Biochemist: The target is a YtkA-like domain-containing protein from Tumebacillus: MKRMLWLIPALAALALTGCGSQKTEPLPAKPAVPTIVFATNPTPLHVNQEGSLTATVTVNTDPVKQATVEFEIWGDSDAANHEKLPAASDDNGHYSIKKTFAKADIYHVTIHTTTRDVHTMPTVEFQVAP

The starting nanobody, numbered sequentially along its chain, is: QVQLQESGGGLVQPGGSLRLSCAASGLTFSYYLMGWFRQAPGKEREFVAMISLSGSITDYADSVKGRFTISRDNGKNTVYLQMDSLKPEDTAVYYCAATPVTSSDMRPVSNYDSWGQGTQVTVSS

Computed backbone of the complex, before any changes:
Amino acid sequence: MKRMLWLIPALAALALTGCGSQKTEPLPAKPAVPTIVFATNPTPLHVNQEGSLTATVTVNTDPVKQATVEFEIWGDSDAANHEKLPAASDDNGHYSIKKTFAKADIYHVTIHTTTRDVHTMPTVEFQVAP
Amino acid sequence: QVQLQESGGGLVQPGGSLRLSCAASGLTFSYYLMGWFRQAPGKEREFVAMISLSGSITDYADSVKGRFTISRDNGKNTVYLQMDSLKPEDTAVYYCAATPVTSSDMRPVSNYDSWGQGTQVTVSS
């Protein structure tokens, strides 16, 4: 809480008054849909061992550092039960959770990714081995 | 390590069908996403199809969608490409590919770690 007292430089306040009236050129290309690479560590995951699930979010190979990512996870053998978990950003385009799985299965993850311009939610699979 | 061996290529007339197989060894097959790629003479290797670990998620290049079907049998460590309504432009060497990494976009060649030696498919009258 005390660290926030230093965040009010006069320069930052002046910048806010100018930004809202910026002229925008009416040539917006289609909003860029990010590419999402998903990985586990380890690969595969193993039951009762904590691992990480990471989404790497890029546009044209550039990391998207300001996305919101939520993992929606379910296993093949329990497909009615979906768990939604927010992922933590490393401020470098990686969005991850740590999780321990009790059951070996093939899991699905829908990666709900919201950038400034788009929402995308691809589904991929990953393995949790015994 | 991982070894992939394609089979089932050959010469076929336009409108005909072929079924390619890719046998995998040196891996736990169900941990791998599988893909098919092809390369025509003088062209870059291009994406054809992919199939997820369970087989429930597939993707196809637009040029083959509706004509080709990817499938897998995890009990036999084999991925298949059923090719129907073949056209001369389908003539290429077909490659099987594998990776333990899953992504929302499995079309880029660079996403695949292991490759077979390829099987020739020729569509000609």

How does it sit?

Structural biologist: The structures are models, and every verdict on binding is a prediction drawn from them, not a measurement. In CDR2, the binder's S52, L53, S54 and S56 hydrogen-bond to target E125. In CDR3, T102 and S104 pair backbone to backbone with target strand residues F38 and I36.

Biochemist: What does N to Y at binder position 111 do?

Structural biologist: N111, in CDR3, has no steady contact. The mutant is level with the start in silico and is not kept. The tyrosine only grazes target V37, probably too lightly to matter.

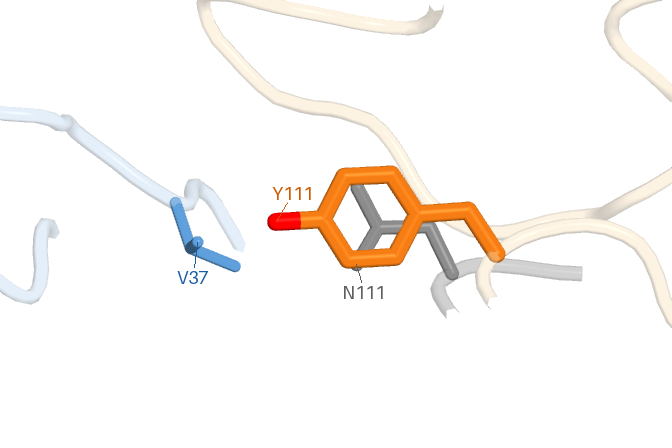
N to Y at position 111 near target V37, with the old side chain gray, the new one orange and target residues blue. Each close-up shows one of several predicted models, with close polar atoms joined by dashes; the description keeps to bonds found in a majority of the models.

Biochemist: And L to H at position 53?

Structural biologist: L53 rests on target F126, and its backbone bonds to E125. Histidine is predicted to weaken binding greatly. No reliable pose emerges; a polar ring may suit this greasy spot badly.

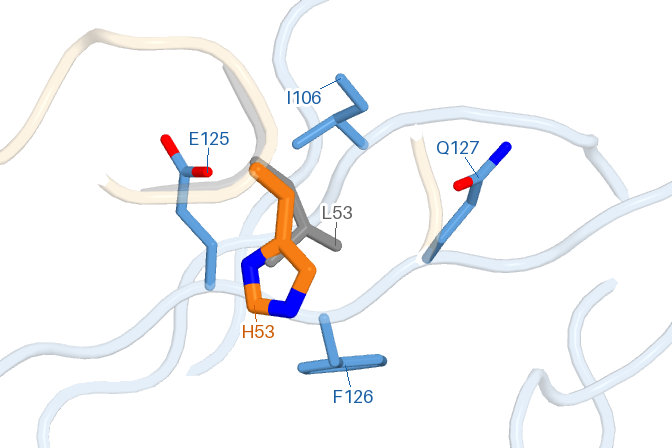
L to H at position 53, with target I106, E125, F126 and Q127.

Biochemist: Y to D at position 31, together with S to L at 104?

Structural biologist: Y31, in CDR1, lies against target P44 and Q127. S104 hydrogen-bonds to target I36 through backbone and hydroxyl, and touches P122. The pair underperforms badly in silico. With no dependable pose, the blame cannot be divided.

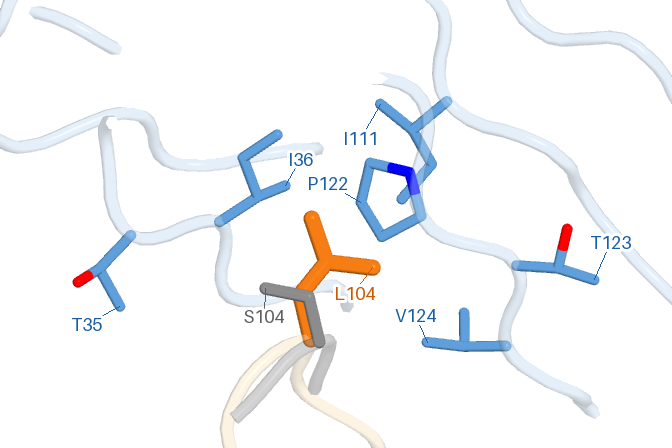
S to L at position 104, overlaid on the earlier pose, near target I36, P122 and V124.

Biochemist: What about I to T at position 57?

Structural biologist: I57, in CDR2, leans on target T123 and E125. This mutant is a poorer predicted binder. Threonine makes no steady contact, probably because it is shorter and more polar.

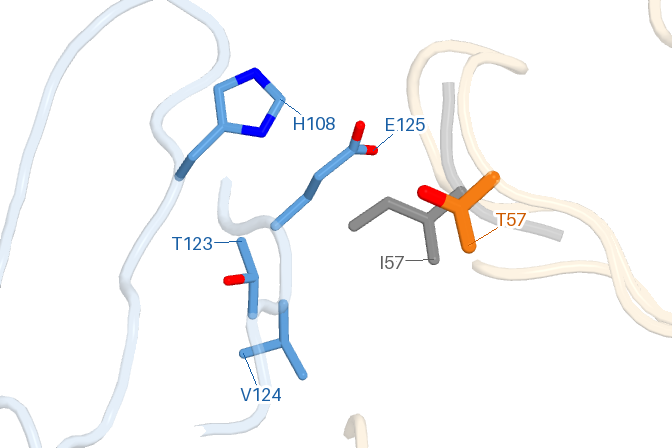
I to T at position 57, with target H108, T123, V124 and E125.

Biochemist: S to A at position 56, plus S to Y at 104?

Structural biologist: S56 bonds to target E125, and S104 to I36. Together the substitutions are predicted to weaken binding sharply. The pose is uncertain, and either a lost hydroxyl or the added bulk could be responsible.

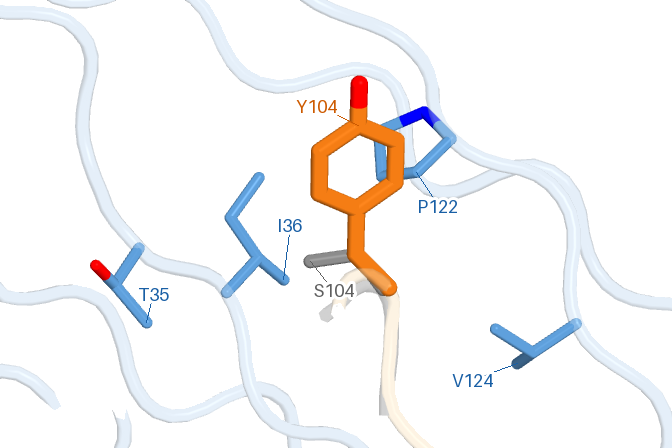
S to Y at position 104, with target T35, I36, P122 and V124.

Biochemist: T to V at position 102, with S to H at 104?

Structural biologist: T102 pairs with target F38 and touches V124, while S104 holds I36. The result is a far poorer predicted binder, again without a trustworthy pose. All the double mutants so far enlarge residue 104, which suggests crowding without isolating it.

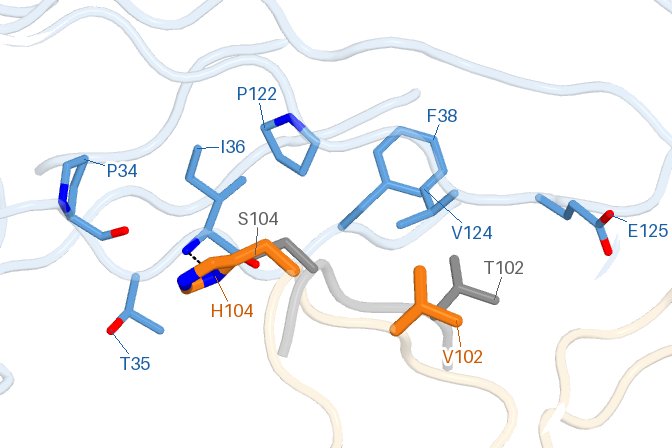
T to V at position 102 and S to H at 104, near target I36, F38, P122 and V124.

Biochemist: How does L to I at position 53 fare?

Structural biologist: The leucine sits on target F126, and its isomer underperforms in silico. Isoleucine keeps the backbone bond but lies against E125 instead, while binder I57 loses target T123. Shape seems to matter as well as greasiness.

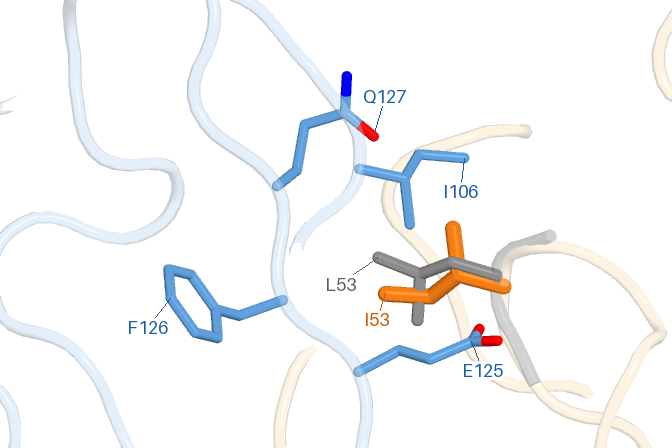
L to I at position 53, with target I106, E125, F126 and Q127.

Biochemist: S to K at position 54?

Structural biologist: S54 touches target I106 and bonds to E125 through backbone and side chain. Lysine makes a much poorer predicted binder, with no convincing pose. Despite the acidic neighbour, a long cationic chain apparently cannot replace a compact hydroxyl.

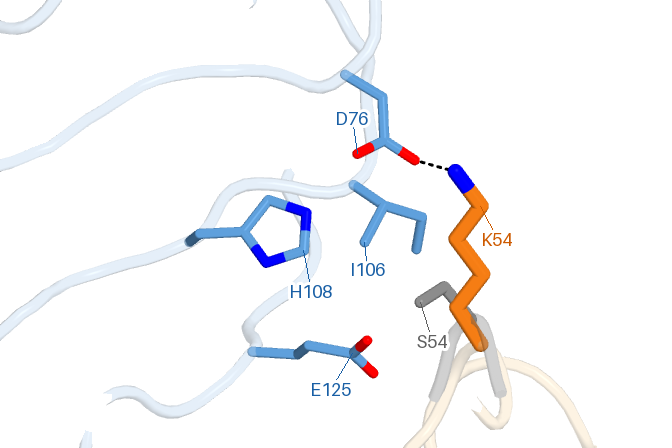
S to K at position 54, with target D76, I106, H108 and E125.

Biochemist: Suppose T to V at position 102 comes with N to Y at 111?

Structural biologist: T102 contacts target F38 and V124; N111 has no steady partner. This mutant outperforms the start in silico and becomes the working design. V102 keeps both contacts, and Y111 brushes target T35 and V37. Since tyrosine alone changed little, valine probably helps by offering a methyl instead of a hydroxyl to a nonpolar patch, though it may need Y111.

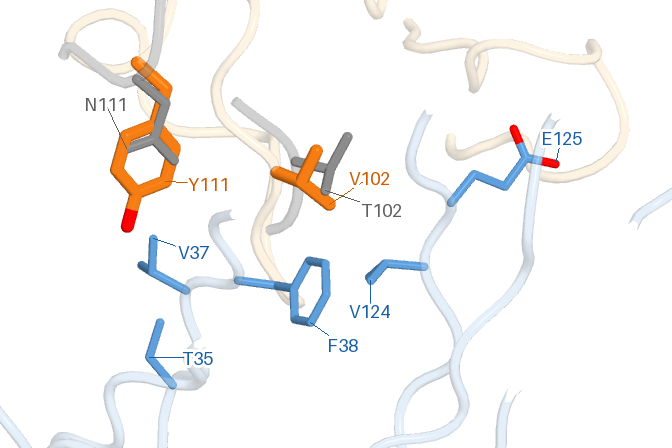
T to V at position 102 and N to Y at 111, near target T35, V37, F38 and V124.

Biochemist: On that background, Y to D at position 31 by itself?

Structural biologist: Y31 lies against target P44 and Q127. Predicted binding is essentially unchanged, so tyrosine stays. Aspartate only skims those residues, and binder S103 loses target I36 and V37. This tolerance points toward leucine at 104 as the earlier pair's problem, although the background differs.

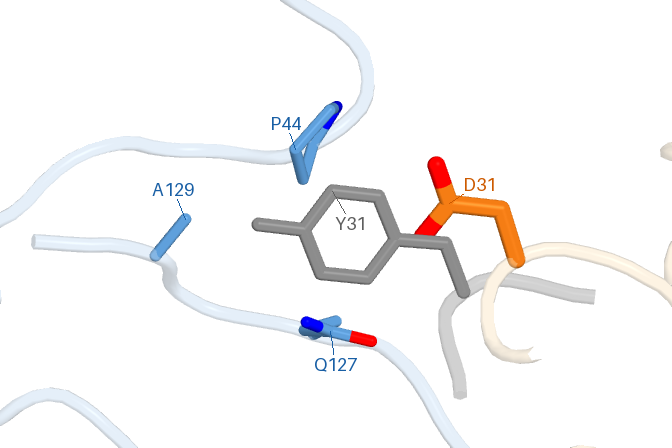
Y to D at position 31, with target P44, Q127 and A129.

Biochemist: S to G at position 104?

Structural biologist: Serine bonds to target I36 and nestles against it and P122. Glycine is predicted to weaken binding substantially. The backbone bond survives and binder V102 gains packing on target F38, but the side-chain contacts vanish, and the loop may loosen.

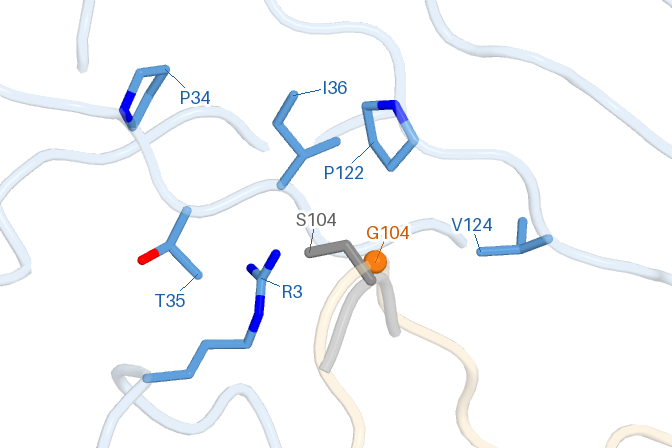
S to G at position 104, near target I36, P122 and V124.

Biochemist: Y to M at position 111?

Structural biologist: Y111 just brushes target T35 and V37. Methionine underperforms the working design in silico. It has no steady contact, so the ring may contribute, though such light contacts hardly explain the drop.

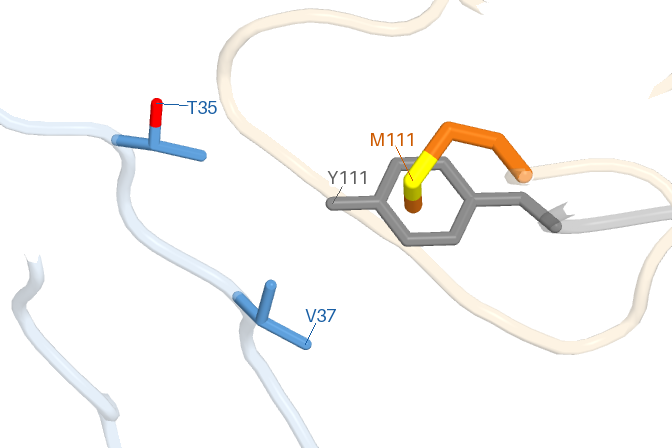
Y to M at position 111, with target T35 and V37.

Biochemist: S to A at position 104?

Structural biologist: That removes the hydroxyl bonded to target I36's backbone. The mutant underperforms by a wide margin in silico. Alanine retains the backbone bond and the packing on I36 and P122, and binder V102 gains packing on target F38. The likely cost is losing the hydroxyl's bond with too little in return.

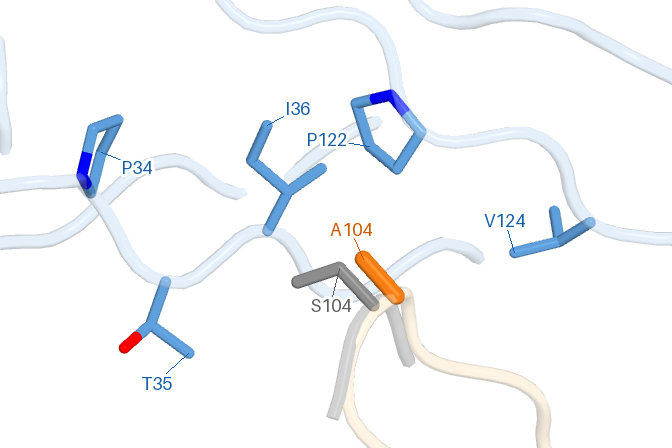
S to A at position 104, near target I36, P122 and V124.

Biochemist: And S to P at position 104?

Structural biologist: Again the starting point is serine, bonded to target I36 and touching P122. Proline is predicted to strengthen binding and joins the working design. Lacking a backbone NH and a hydroxyl, it gives up those bonds but packs against target I36, V37, P122 and V124. Binder V102 trades its backbone pairing and V124 contact for packing on F38 and F126, S103 loses its bond to I36, and L53 reaches Q127. Broader nonpolar contact and a stiffer loop plausibly provide compensation that alanine cannot.

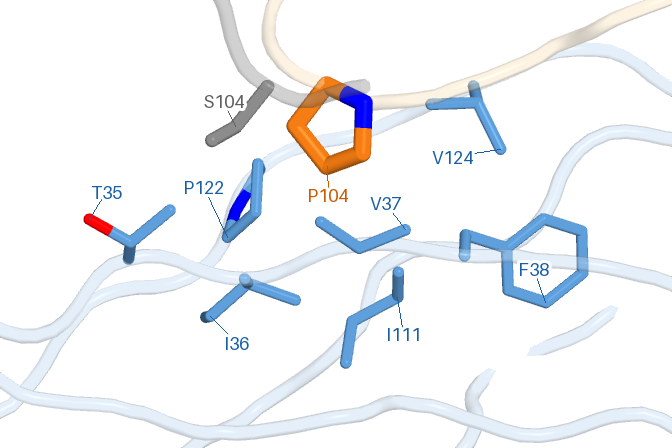
S to P at position 104, near target I36, V37, F38, P122 and V124.

Biochemist: P to L at position 100?

Structural biologist: P100, in CDR3, barely reaches target T43. The leucine mutant is a better predicted binder and is carried forward. It grazes T43 and P44, while binder L53 loses packing on target E125. These small shifts leave the gain largely unexplained.

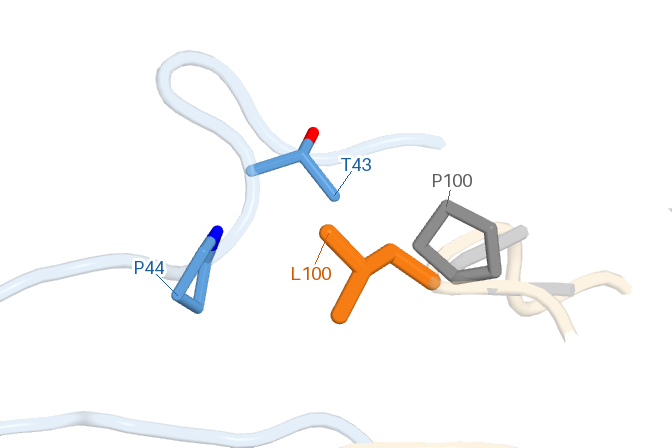
P to L at position 100, with target T43 and P44.

Biochemist: L to F at position 53?

Structural biologist: L53 now packs against target I106, F126 and Q127, with its backbone bonded to E125. Phenylalanine is predicted to weaken binding severely, so leucine stays. The ring touches all those residues, but the backbone bond goes. Binder Y31 shifts from target A129 to P44, S52 loses packing on E125, and I57 loses T123. S54 gains target I106 and V102 regains its pairing with F38, yet the bulk seems to push CDR2 out of place.

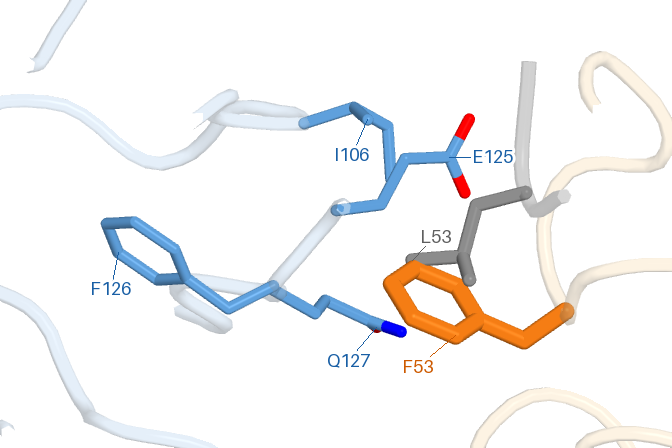
L to F at position 53, with target I106, E125, F126 and Q127.

Biochemist: Which design comes out best overall?

Structural biologist: The one with L100, V102, P104 and Y111, a far better predicted binder than the start, with a confidently modelled interface: QVQLQESGGGLVQPGGSLRLSCAASGLTFSYYLMGWFRQAPGKEREFVAMISLSGSITDYADSVKGRFTISRDNGKNTVYLQMDSLKPEDTAVYYCAATLVVSPDMRPVSYYDSWGQGTQVTVSS

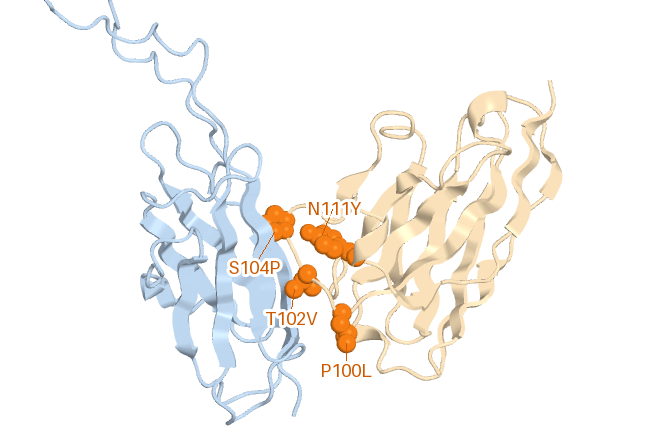
The final complex, target pale blue and binder pale orange, with side chains that differ from the start as orange spheres.

Biochemist: So what does this target want from a binder?

Structural biologist: The predictions favor a polar grip beside a snug nonpolar one. In CDR2, serines 52, 54 and 56 bond to target E125, though only 54 is substituted alone. Leucine suits position 53, against target I106, F126 and Q127, and isoleucine suits 57, against T123 to E125. In CDR3, V102 and P104 cover target I36 to F38, P122, V124 and F126, while S103 bonds to F38's backbone. At the rim, L100 and Y111 are favored for less clear reasons, and position 31 tolerates aspartate.

The predictions argue against histidine, isoleucine or phenylalanine at 53, lysine at 54, threonine at 57 and methionine at 111. At 104 they disfavor glycine and alanine, and probably large side chains, though those appear only alongside other substitutions.